Substitutions in a two-helix minibinder against the MftR C-terminal domain-containing protein of Actinorhabdospora filicis

The surface covered by the binder lies near the start of the target chain, where a flexible leading segment runs into helices. It is largely greasy, with leucine, isoleucine, valine and phenylalanine side chains, but it also carries an acidic aspartate, a basic arginine and a polar glutamine. The target is the MftR C-terminal domain-containing protein from Actinorhabdospora filicis, and the sequence used may be one domain of it. The binder is a 68-residue minibinder. All structures and all effects on binding described here are computed by a structure prediction model; none is measured in a laboratory.

Target sequence: MRELAIEDLRLLIGQRIGLEFVIPVALERLRDDPLSAGDLYPGDLLTAVLRVLATFWKAQPALACQLREILADVTDRPTEIADAIEAFSTGR

Starting binder sequence: DEEDEDEDELERRIRIIERLLKRIEEIIEEEEDEGEEDDKVDEMLVKLLIPAKPTLQQLRRELERRNQ

The predicted pose of the binder on its target:
Amino acid sequence: MRELAIEDLRLLIGQRIGLEFVIPVALERLRDDPLSAGDLYPGDLLTAVLRVLATFWKAQPALACQLREILADVTDRPTEIADAIEAFSTGR
Amino acid sequence: DEEDEDEDELERRIRIIERLLKRIEEIIEEEEDEGEEDDKVDEMLVKLLIPAKPTLQQLRRELERRNQ
């Protein structure tokens, strides 16, 4: 096995380890399936990515753009995802 | 009694980071043993080790200080 699992990505992001390298990988997985699940619930990876601090996104506008493109395709937004999207959008 | 994080929270973070380090190191070693190298993946995994190990050491030291 040569790649990190969805749960590994979620945990790395939650611990804020190597975000410049982990976030691009997570976005690739989310482009394939925005509701990809680690161990918690469908969309738990997306929620973790959305809750990354605004300072990261300000430093990485290309990645923020990729996340916004992914969100454009997410039409079903349970409350947790909707709240995370709002946090991301207001913190830009 | 002046710590920001609960001692149980520190122990949980330590276990999570230890698990992550083991997985990263196992992936790197498996690729080296097979003689296959994906330079892009290896570079990313090594770059994750750089911040993860000091973070783990810092958490372990903080836990030891609380047990003094």
């Amino acid at each position: 096995m040569r790649e990190l699992a969805i749960e590994d990505l979620r945990l790395l992001i939650g611990q804020r380890i190597g975000l410049e390298f982990v976030i691009p990988v997570a976005l690739e997985r989310l482009r394939d399936d925005p509701l990809s699940a680690g161990d918690l619930y469908p969309g738990d990876l997306l929620t973790a990515v959305l809750r990354v601090l605004a300072t990261f996104w300000k430093a990485q506008p290309a990645l923020a753009c990729q996340l916004r493109e992914i969100l454009a395709d997410v039409t079903d937004r349970p409350t947790e995802i909707a709240d995370a999207i709002e946090a991301f959008s207001t913190g830009r | 009694d002046e710590e920001d994080e609960d001692e149980d929270e520190l122990e949980r973070r330590i276990r999570i980071i230890e698990r992550l380090l083991k997985r990263i190191e196992e992936i790197i070693e498996e690729e080296e043993d097979e003689g296959e190298e994906d330079d892009k993946v290896d570079e990313m995994l090594v770059k994750l080790l750089i911040p993860a190990k000091p973070t783990l050491q810092q958490l372990r030291r903080e836990l030891e200080r609380r047990n003094q």

In the starting model, the binder's first helix supplies most of the contacts. R13 hydrogen-bonds to the target's Q15, I16 lies against L11 and Q15, I17 meets the target's own I17, and L20 covers D8, L11 and L12. R19 and R23 both form salt bridges with D8, and I27 rests on R2. From the second helix, L45 meets the target's L4, K47 lies along F21, L48 reaches G18 and V22, and A52 touches I17. Each candidate below modifies the baseline, meaning the best design so far, and replaces it only if the prediction improves.

The first candidate carries I16N/E30D, both in the first helix. Relative to the baseline, I16N/E30D makes the predicted interaction with the target weaker, and the baseline is kept. I16 had been packed against the target's L11 and Q15, while E30 only grazed M1. The model no longer places the binder with confidence, so no new contacts can be read. A likely reason is that polar asparagine is a poor partner for L11, although the pair does not isolate it.

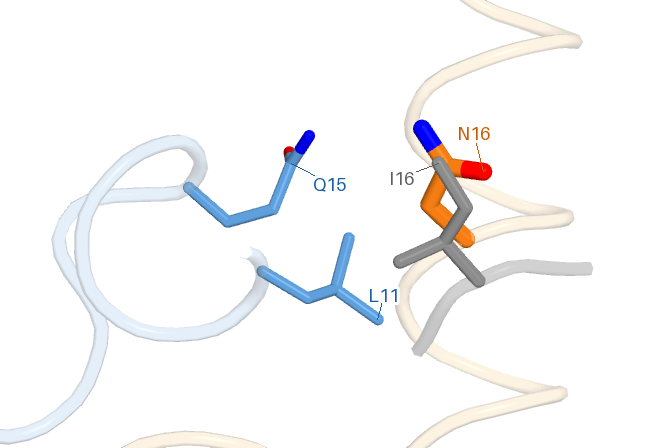
Close-up of I16N with the target's L11 and Q15; the old side chain is gray, the new one orange and the target's residues blue. In every panel, a dashed line is a polar contact in that particular model; the text follows the consensus of the predictions, so the two can differ.

The next candidate combines I16M/R19K, again in the first helix. For this binder, I16M/R19K is predicted to hinder binding severely, and neither substitution is retained. Before the change, I16 contacts the target's L11 and Q15, and R19 pairs with the acidic D8; afterwards the binding pose is uncertain. Lysine keeps the positive charge, so loss of charge does not explain the result. The different shape of methionine may contribute, but the two effects cannot be separated.

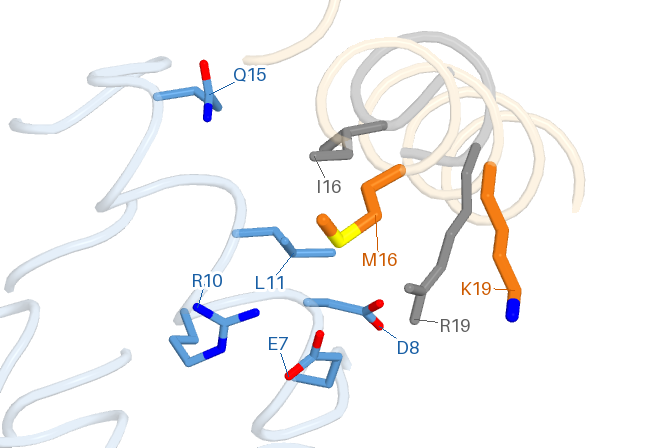
Close-up of I16M/R19K with the target's E7, D8, R10, L11 and Q15.

R23F/E31K changes two more positions in the first helix. Once R23F/E31K is introduced, the binder becomes a much weaker binder by prediction, and the baseline stands. R23 had packed on the target's D8 and formed a salt bridge with it, while E31 lightly touched R2. The modelled complex loses its definition. The charge changes are probably unfavorable: phenylalanine cannot pair with D8, and lysine brings a positive charge near the target's R2.

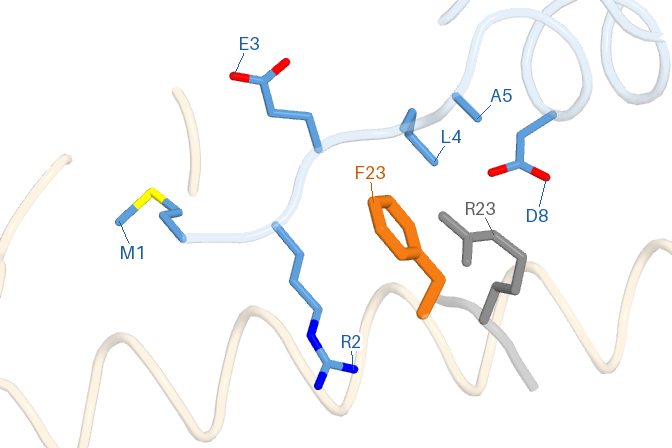
Close-up of R23F with the target's M1, R2, E3, L4, A5 and D8.

R23H tests the same arginine position alone. Relative to the baseline, R23H makes the predicted interaction with the target weaker, so the arginine stays. The old side chain both packs on the target's D8 and forms a salt bridge with it; with histidine, the model gives no dependable arrangement. Histidine is shorter and often uncharged near neutral pH, which probably makes it a poorer partner for an aspartate. Here the effect belongs to a single substitution.

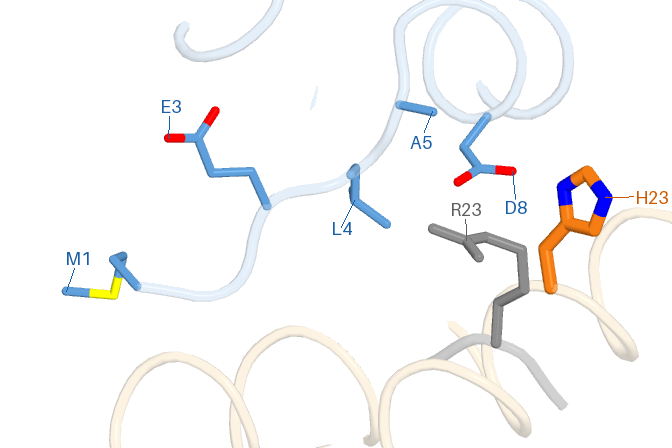
Close-up of R23H with the target's M1, E3, L4, A5 and D8.

I16M/E31W/V41W places methionine and tryptophan in the first helix and a second tryptophan in the second. For this binder, I16M/E31W/V41W is expected to hinder binding, and the baseline does not change. I16 had contacted the target's L11 and Q15, E31 had brushed R2, and V41 had made no lasting contact. The new pose is too uncertain to interpret. The bulk of two tryptophans may be hard to accommodate, but the candidate does not show which substitution matters.

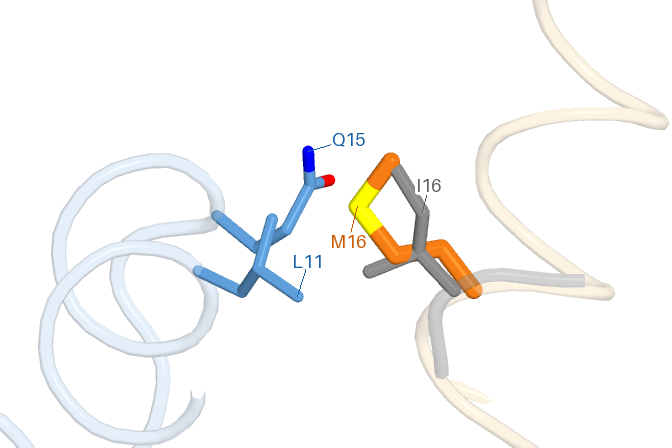
Close-up of I16M with the target's L11 and Q15.

E31V replaces an acidic residue of the first helix with a small nonpolar one. Once E31V is introduced, the binder becomes a tighter binder by prediction, and V31 joins the baseline. Both the old and new side chains only skim the target's R2. The visible gains lie elsewhere: I27 now reaches the target's L4, and E43 and M44 reach F21. Since glutamate could have attracted R2, local charge does not explain the improvement; a modest resettling of the binder is a possible cause.

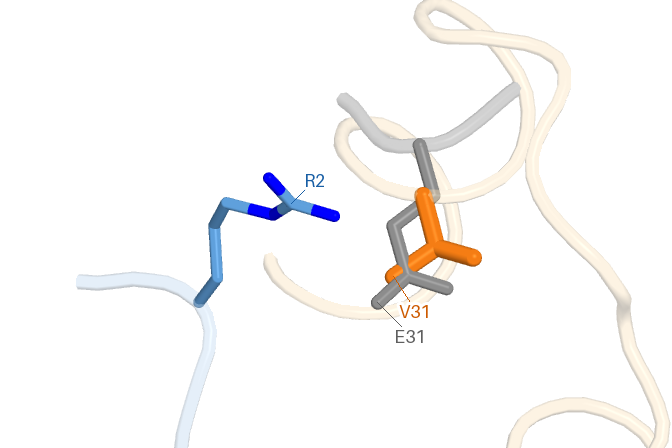
Close-up of E31V with the target's R2.

L20Q alters a single leucine in the first helix. Relative to the baseline, L20Q makes the predicted interaction with the target far weaker, and the leucine is kept. L20 had packed on the target's D8, L11 and L12; with glutamine, the model does not settle on a reliable pose. The probable reason is polarity, because glutamine is costly to bury beside two leucines. No other substitution shares responsibility for this result.

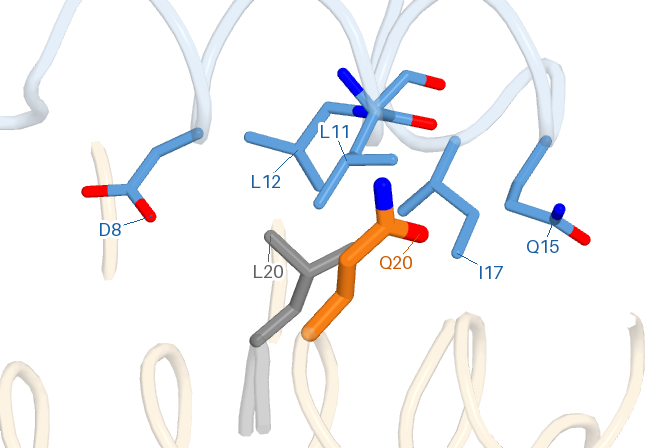
Close-up of L20Q, the variant laid onto the earlier design's pose, with the target's D8, L11, L12, Q15 and I17.

R19Y/E30A modifies two first-helix positions. For this binder, R19Y/E30A is predicted to help binding, and both substitutions are carried forward. In the current baseline R19 has only loose contact with the target's E7, D8 and L11, whereas Y19 hydrogen-bonds to D8 and packs on L11. At position 30, the glutamate's packing on R2 shrinks to a light touch from alanine. Tyrosine plausibly suits this mixed spot by offering both an aromatic ring and a polar hydroxyl, though the share due to E30A is unknown.

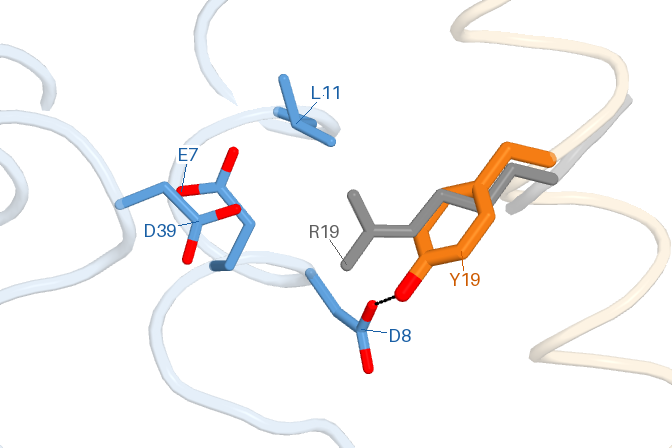
Close-up of R19Y with the target's E7, D8, L11 and D39.

V41L/L45H/P54Q changes three positions in the second helix. Once V41L/L45H/P54Q is introduced, the binder becomes a tighter binder by prediction, and all three enter the baseline. L41 now packs on the target's R2, which V41 did not do steadily. Positions 45 and 54 lack steady contacts before and after. Elsewhere, L48 gains L4 and L56 gains I17, while I17, L20 and I27 lose contacts with the target's I17, D8 and E3 respectively. The larger leucine at 41 may help by reaching R2, but the trio is not separated.

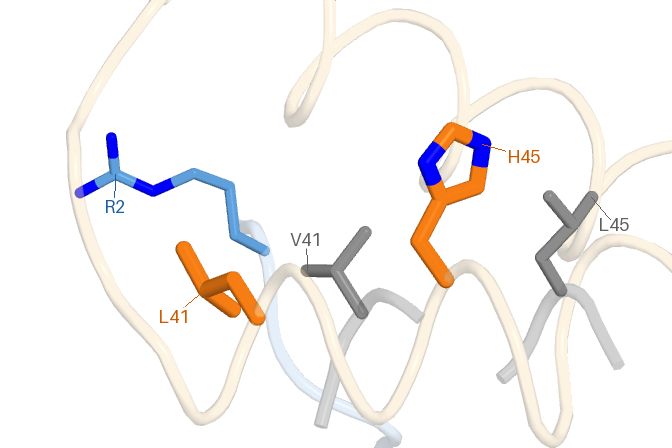
Close-up of V41L/L45H with the target's R2.

E29R/K47A pairs a first-helix change with one in the second helix. Relative to the baseline, E29R/K47A makes the predicted interaction with the target far weaker, and both are dropped. Position 29 has no steady target contact with either residue. K47, however, had packed on the target's F21, and A47 does not. I17 also loses Q15, and M44 and L48 both lose L4. Alanine is probably too short to replace the lysine's cover over F21, although E29R may also contribute.

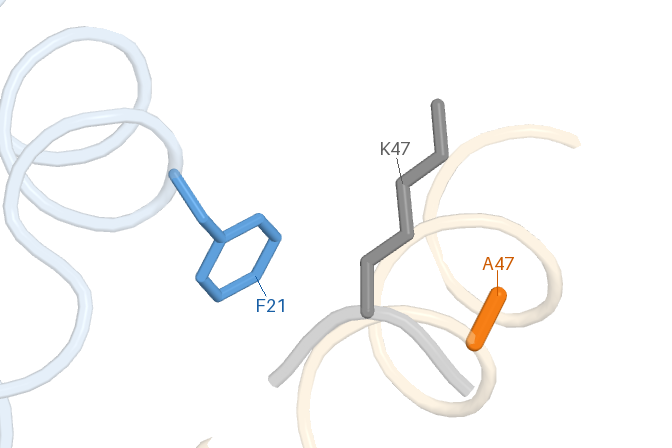
Close-up of K47A with the target's F21.

E43N/L59F affects two positions in the second helix. For this binder, E43N/L59F is expected to hinder binding strongly, and the baseline is unchanged. The original residues were peripheral: E43 grazed the target's F21 and L59 grazed I17. After the change, the model cannot fix the complex with confidence. The added bulk of phenylalanine may disturb the edge near I17, but such slight starting contacts do not account for so large a predicted loss.

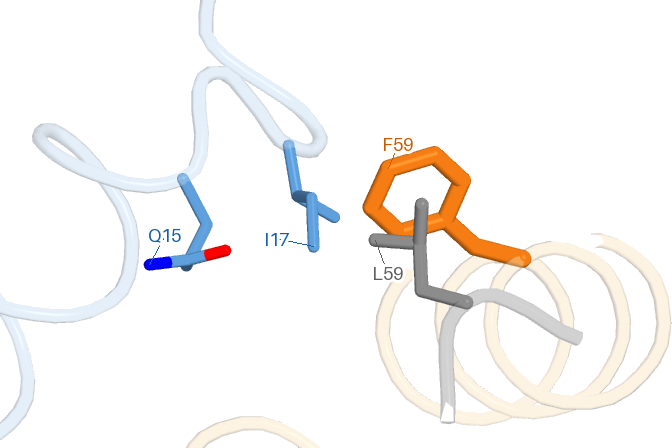
Close-up of L59F with the target's Q15 and I17.

I27L exchanges one aliphatic side chain for another in the first helix. Once I27L is introduced, the binder becomes neither a tighter nor a weaker binder by prediction, and isoleucine remains in the baseline. I27 packs on the target's R2; L27 does the same and adds E3. The two residues have equal size and similar greasiness, which plausibly explains the near-equivalence. The extra contact brings no clear predicted benefit.

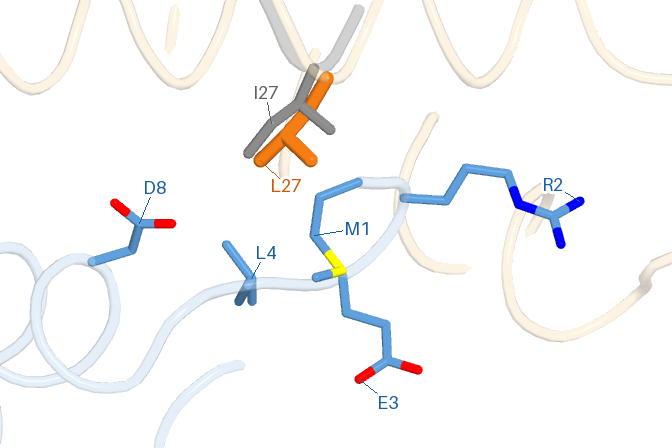
Close-up of I27L with the target's M1, R2, E3, L4 and D8.

Y19F/L41Y/L48Y changes one residue in the first helix and two in the second. Relative to the baseline, Y19F/L41Y/L48Y makes the predicted interaction with the target far weaker, and none is kept. Y19 had packed on the target's L11, L41 on R2, and L48 on L4, F21 and V22. The new complex is not confidently resolved. Tyrosine at 48 may be too large and polar for a spot filled by leucine, but the result belongs to all three substitutions together.

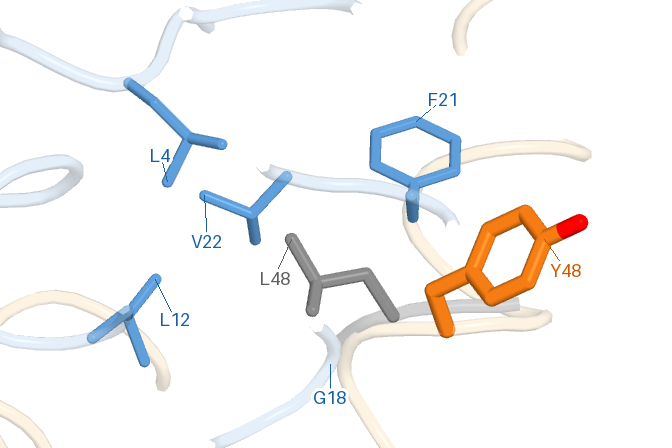
Close-up of L48Y, the variant laid onto the earlier design's pose, with the target's L4, L12, G18, F21 and V22.

Y19R/V31T/L48Q returns arginine to position 19 and adds polar residues at 31 in the first helix and 48 in the second. For this binder, Y19R/V31T/L48Q is predicted to hinder binding severely, so the baseline persists. The previous contacts were Y19 with the target's L11, V31 lightly with R2, and L48 with L4, F21 and V22. The model offers no trustworthy replacement for them. Greater polarity against a greasy surface is a reasonable explanation, especially at 48, but no single change is isolated.

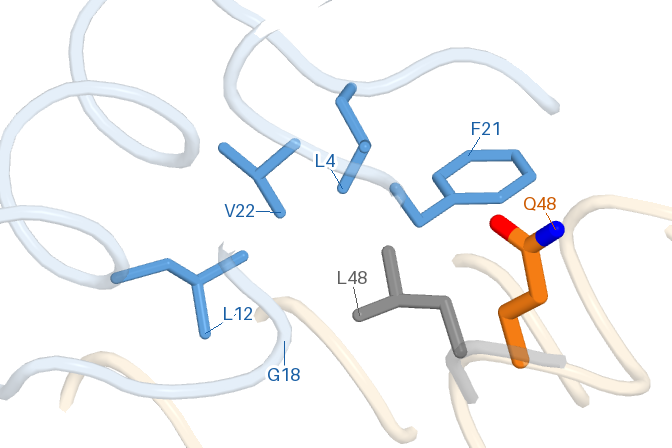
Close-up of L48Q, the variant laid onto the earlier design's pose, with the target's L4, L12, G18, F21 and V22.

I16N/L20Y alters two neighboring contact positions on the first helix. Once I16N/L20Y is introduced, the binder becomes a far weaker binder by prediction, and both original residues stay. I16 had covered the target's L11 and Q15, and L20 had covered L11 and L12. Confidence in the binding pose disappears. The pair probably disrupts a shared nonpolar contact around L11, since asparagine is polar and tyrosine is bulkier than leucine and carries a hydroxyl.

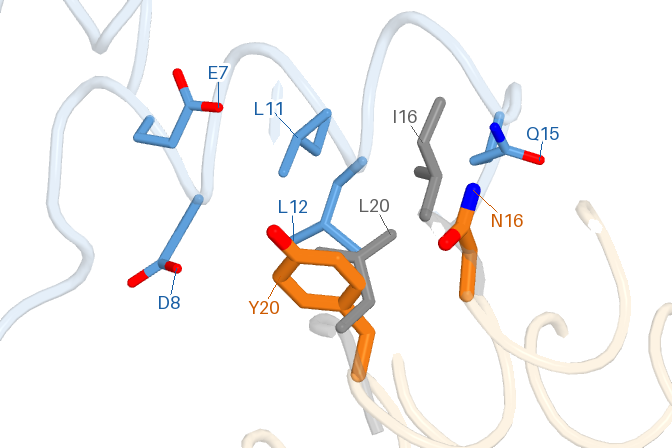
Close-up of I16N/L20Y with the target's E7, D8, L11, L12 and Q15.

E36D/N67K modifies the loop between the helices and the far end of the second helix. Relative to the baseline, E36D/N67K makes the predicted interaction with the target far weaker, and it is not adopted. E36 had lightly touched the target's R2, but D36 has no steady contact; position 67 has none in either form. I17 also loses its packing on Q15. Aspartate is shorter than glutamate and may fall short of R2, yet these small losses do not fully explain the size of the effect.

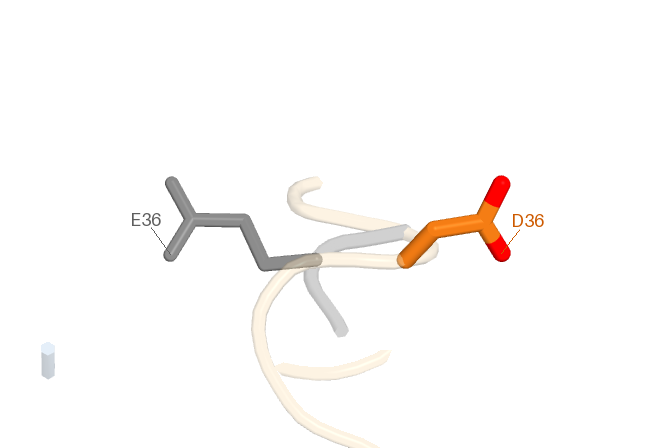
Close-up of E36D, the old binder laid onto the new pose, with no target residue close enough to be drawn.

E36F/E43D changes the same loop position and an acidic residue in the second helix. For this binder, E36F/E43D is predicted to help binding, and both substitutions enter the baseline. F36 packs on the target's R2, where E36 had only a faint touch; position 43 still just grazes F21. I17, L20 and I27 regain the target's I17, D8 and E3, while M44 loses L4 and L48 loses L4 and V22. An aromatic ring can pack well on an arginine side chain, which may favor F36, though E43D cannot be excluded.

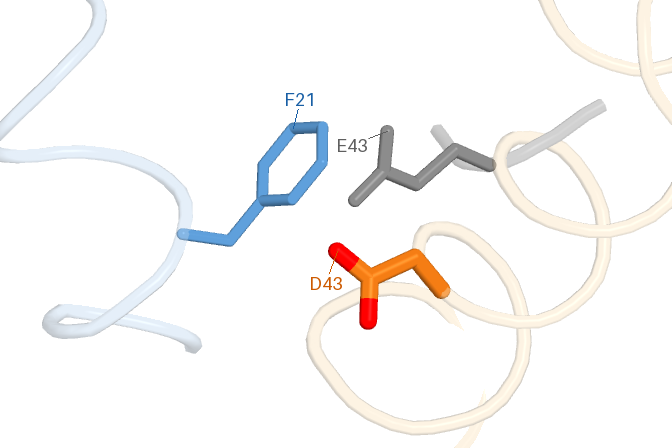
Close-up of E43D with the target's F21.

I27L/P51F revisits position 27 and puts an aromatic residue into the second helix. Once I27L/P51F is introduced, the binder becomes a far weaker binder by prediction, and the baseline is retained. Position 27 keeps its contacts with the target's R2, E3 and L4. F51 gains G18 and F21, where P51 had only skimmed I17, and L48 gains V22. However, L20 loses D8, R23 loses its hydrogen bond to the backbone of E3, and L48 loses L12. The bulk of F51 may displace better contacts; I27L was neutral alone in an earlier baseline, but the pair remains unseparated here.

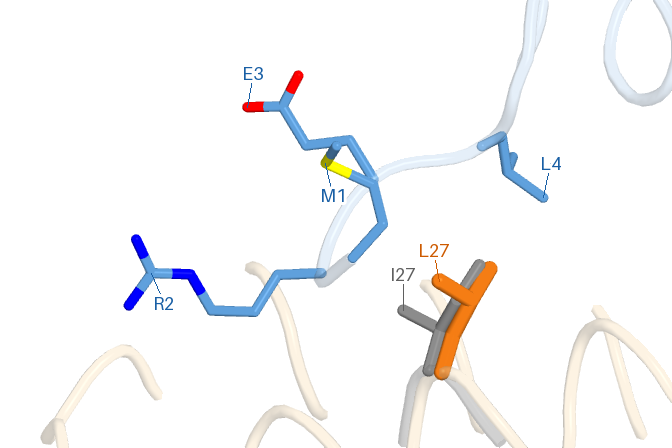
Close-up of I27L with the target's M1, R2, E3 and L4.

The best design is therefore the baseline set by E36F/E43D. It differs from the starting binder by R19Y, E30A, E31V, E36F, V41L, E43D, L45H and P54Q, and is predicted to bind far more strongly. Its modelled interface is confident.

Final binder sequence: DEEDEDEDELERRIRIIEYLLKRIEEIIEAVEDEGFEDDKLDDMHVKLLIPAKQTLQQLRRELERRNQ

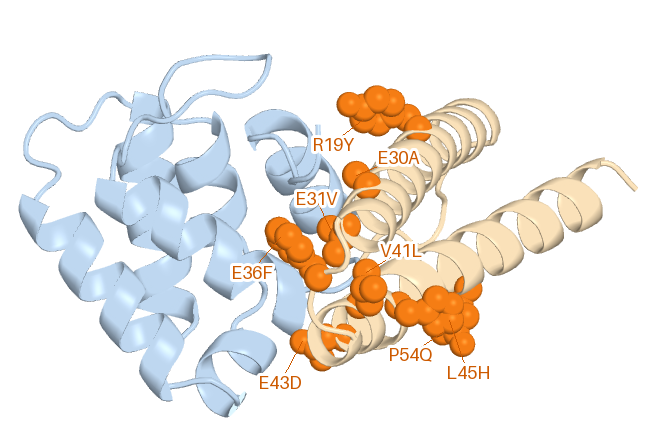
The whole final complex, with the target in pale blue, the binder in pale orange and the side chains that differ from the start shown as orange spheres.

Taken together, the predictions favor a binder whose first helix presents a continuous nonpolar face to this target. L20 is the clearest anchor, against the target's L11 and L12: glutamine alone is strongly unfavorable there, and tyrosine appears only in a poor pair. Isoleucine at 16 is also favored, although asparagine and methionine were never tried there alone. Position 27 accepts isoleucine or leucine about equally when changed by itself. In the second helix, leucine at 48 is the safer choice beside L12 and F21, since tyrosine and glutamine occur only in strongly unfavorable combinations.

The charged and polar parts of the surface call for specific partners. Arginine at 23 suits the target's D8, and histidine alone is predicted to weaken binding. Tyrosine at 19 pairs with D8 and L11 in the final model, but its benefit arrived together with E30A. Around the target's R2, the final design uses E34 for a salt bridge and F36 for packing; the support for F36 is shared with E43D. Valine at 31 is favored on its own, even though its direct contact is slight. Lysine at 47 appears useful over F21, with the caution that alanine was tested beside E29R. R13, which hydrogen-bonds to the target's Q15, was never varied.

The predictions advise against polar replacements in the leucine and isoleucine contacts, against losing the positive charge at 23, and, more tentatively, against extra bulk at 51 and 59. They also show that a new contact is not a gain in itself: F51 touches more of the target, yet its candidate is predicted to be far weaker.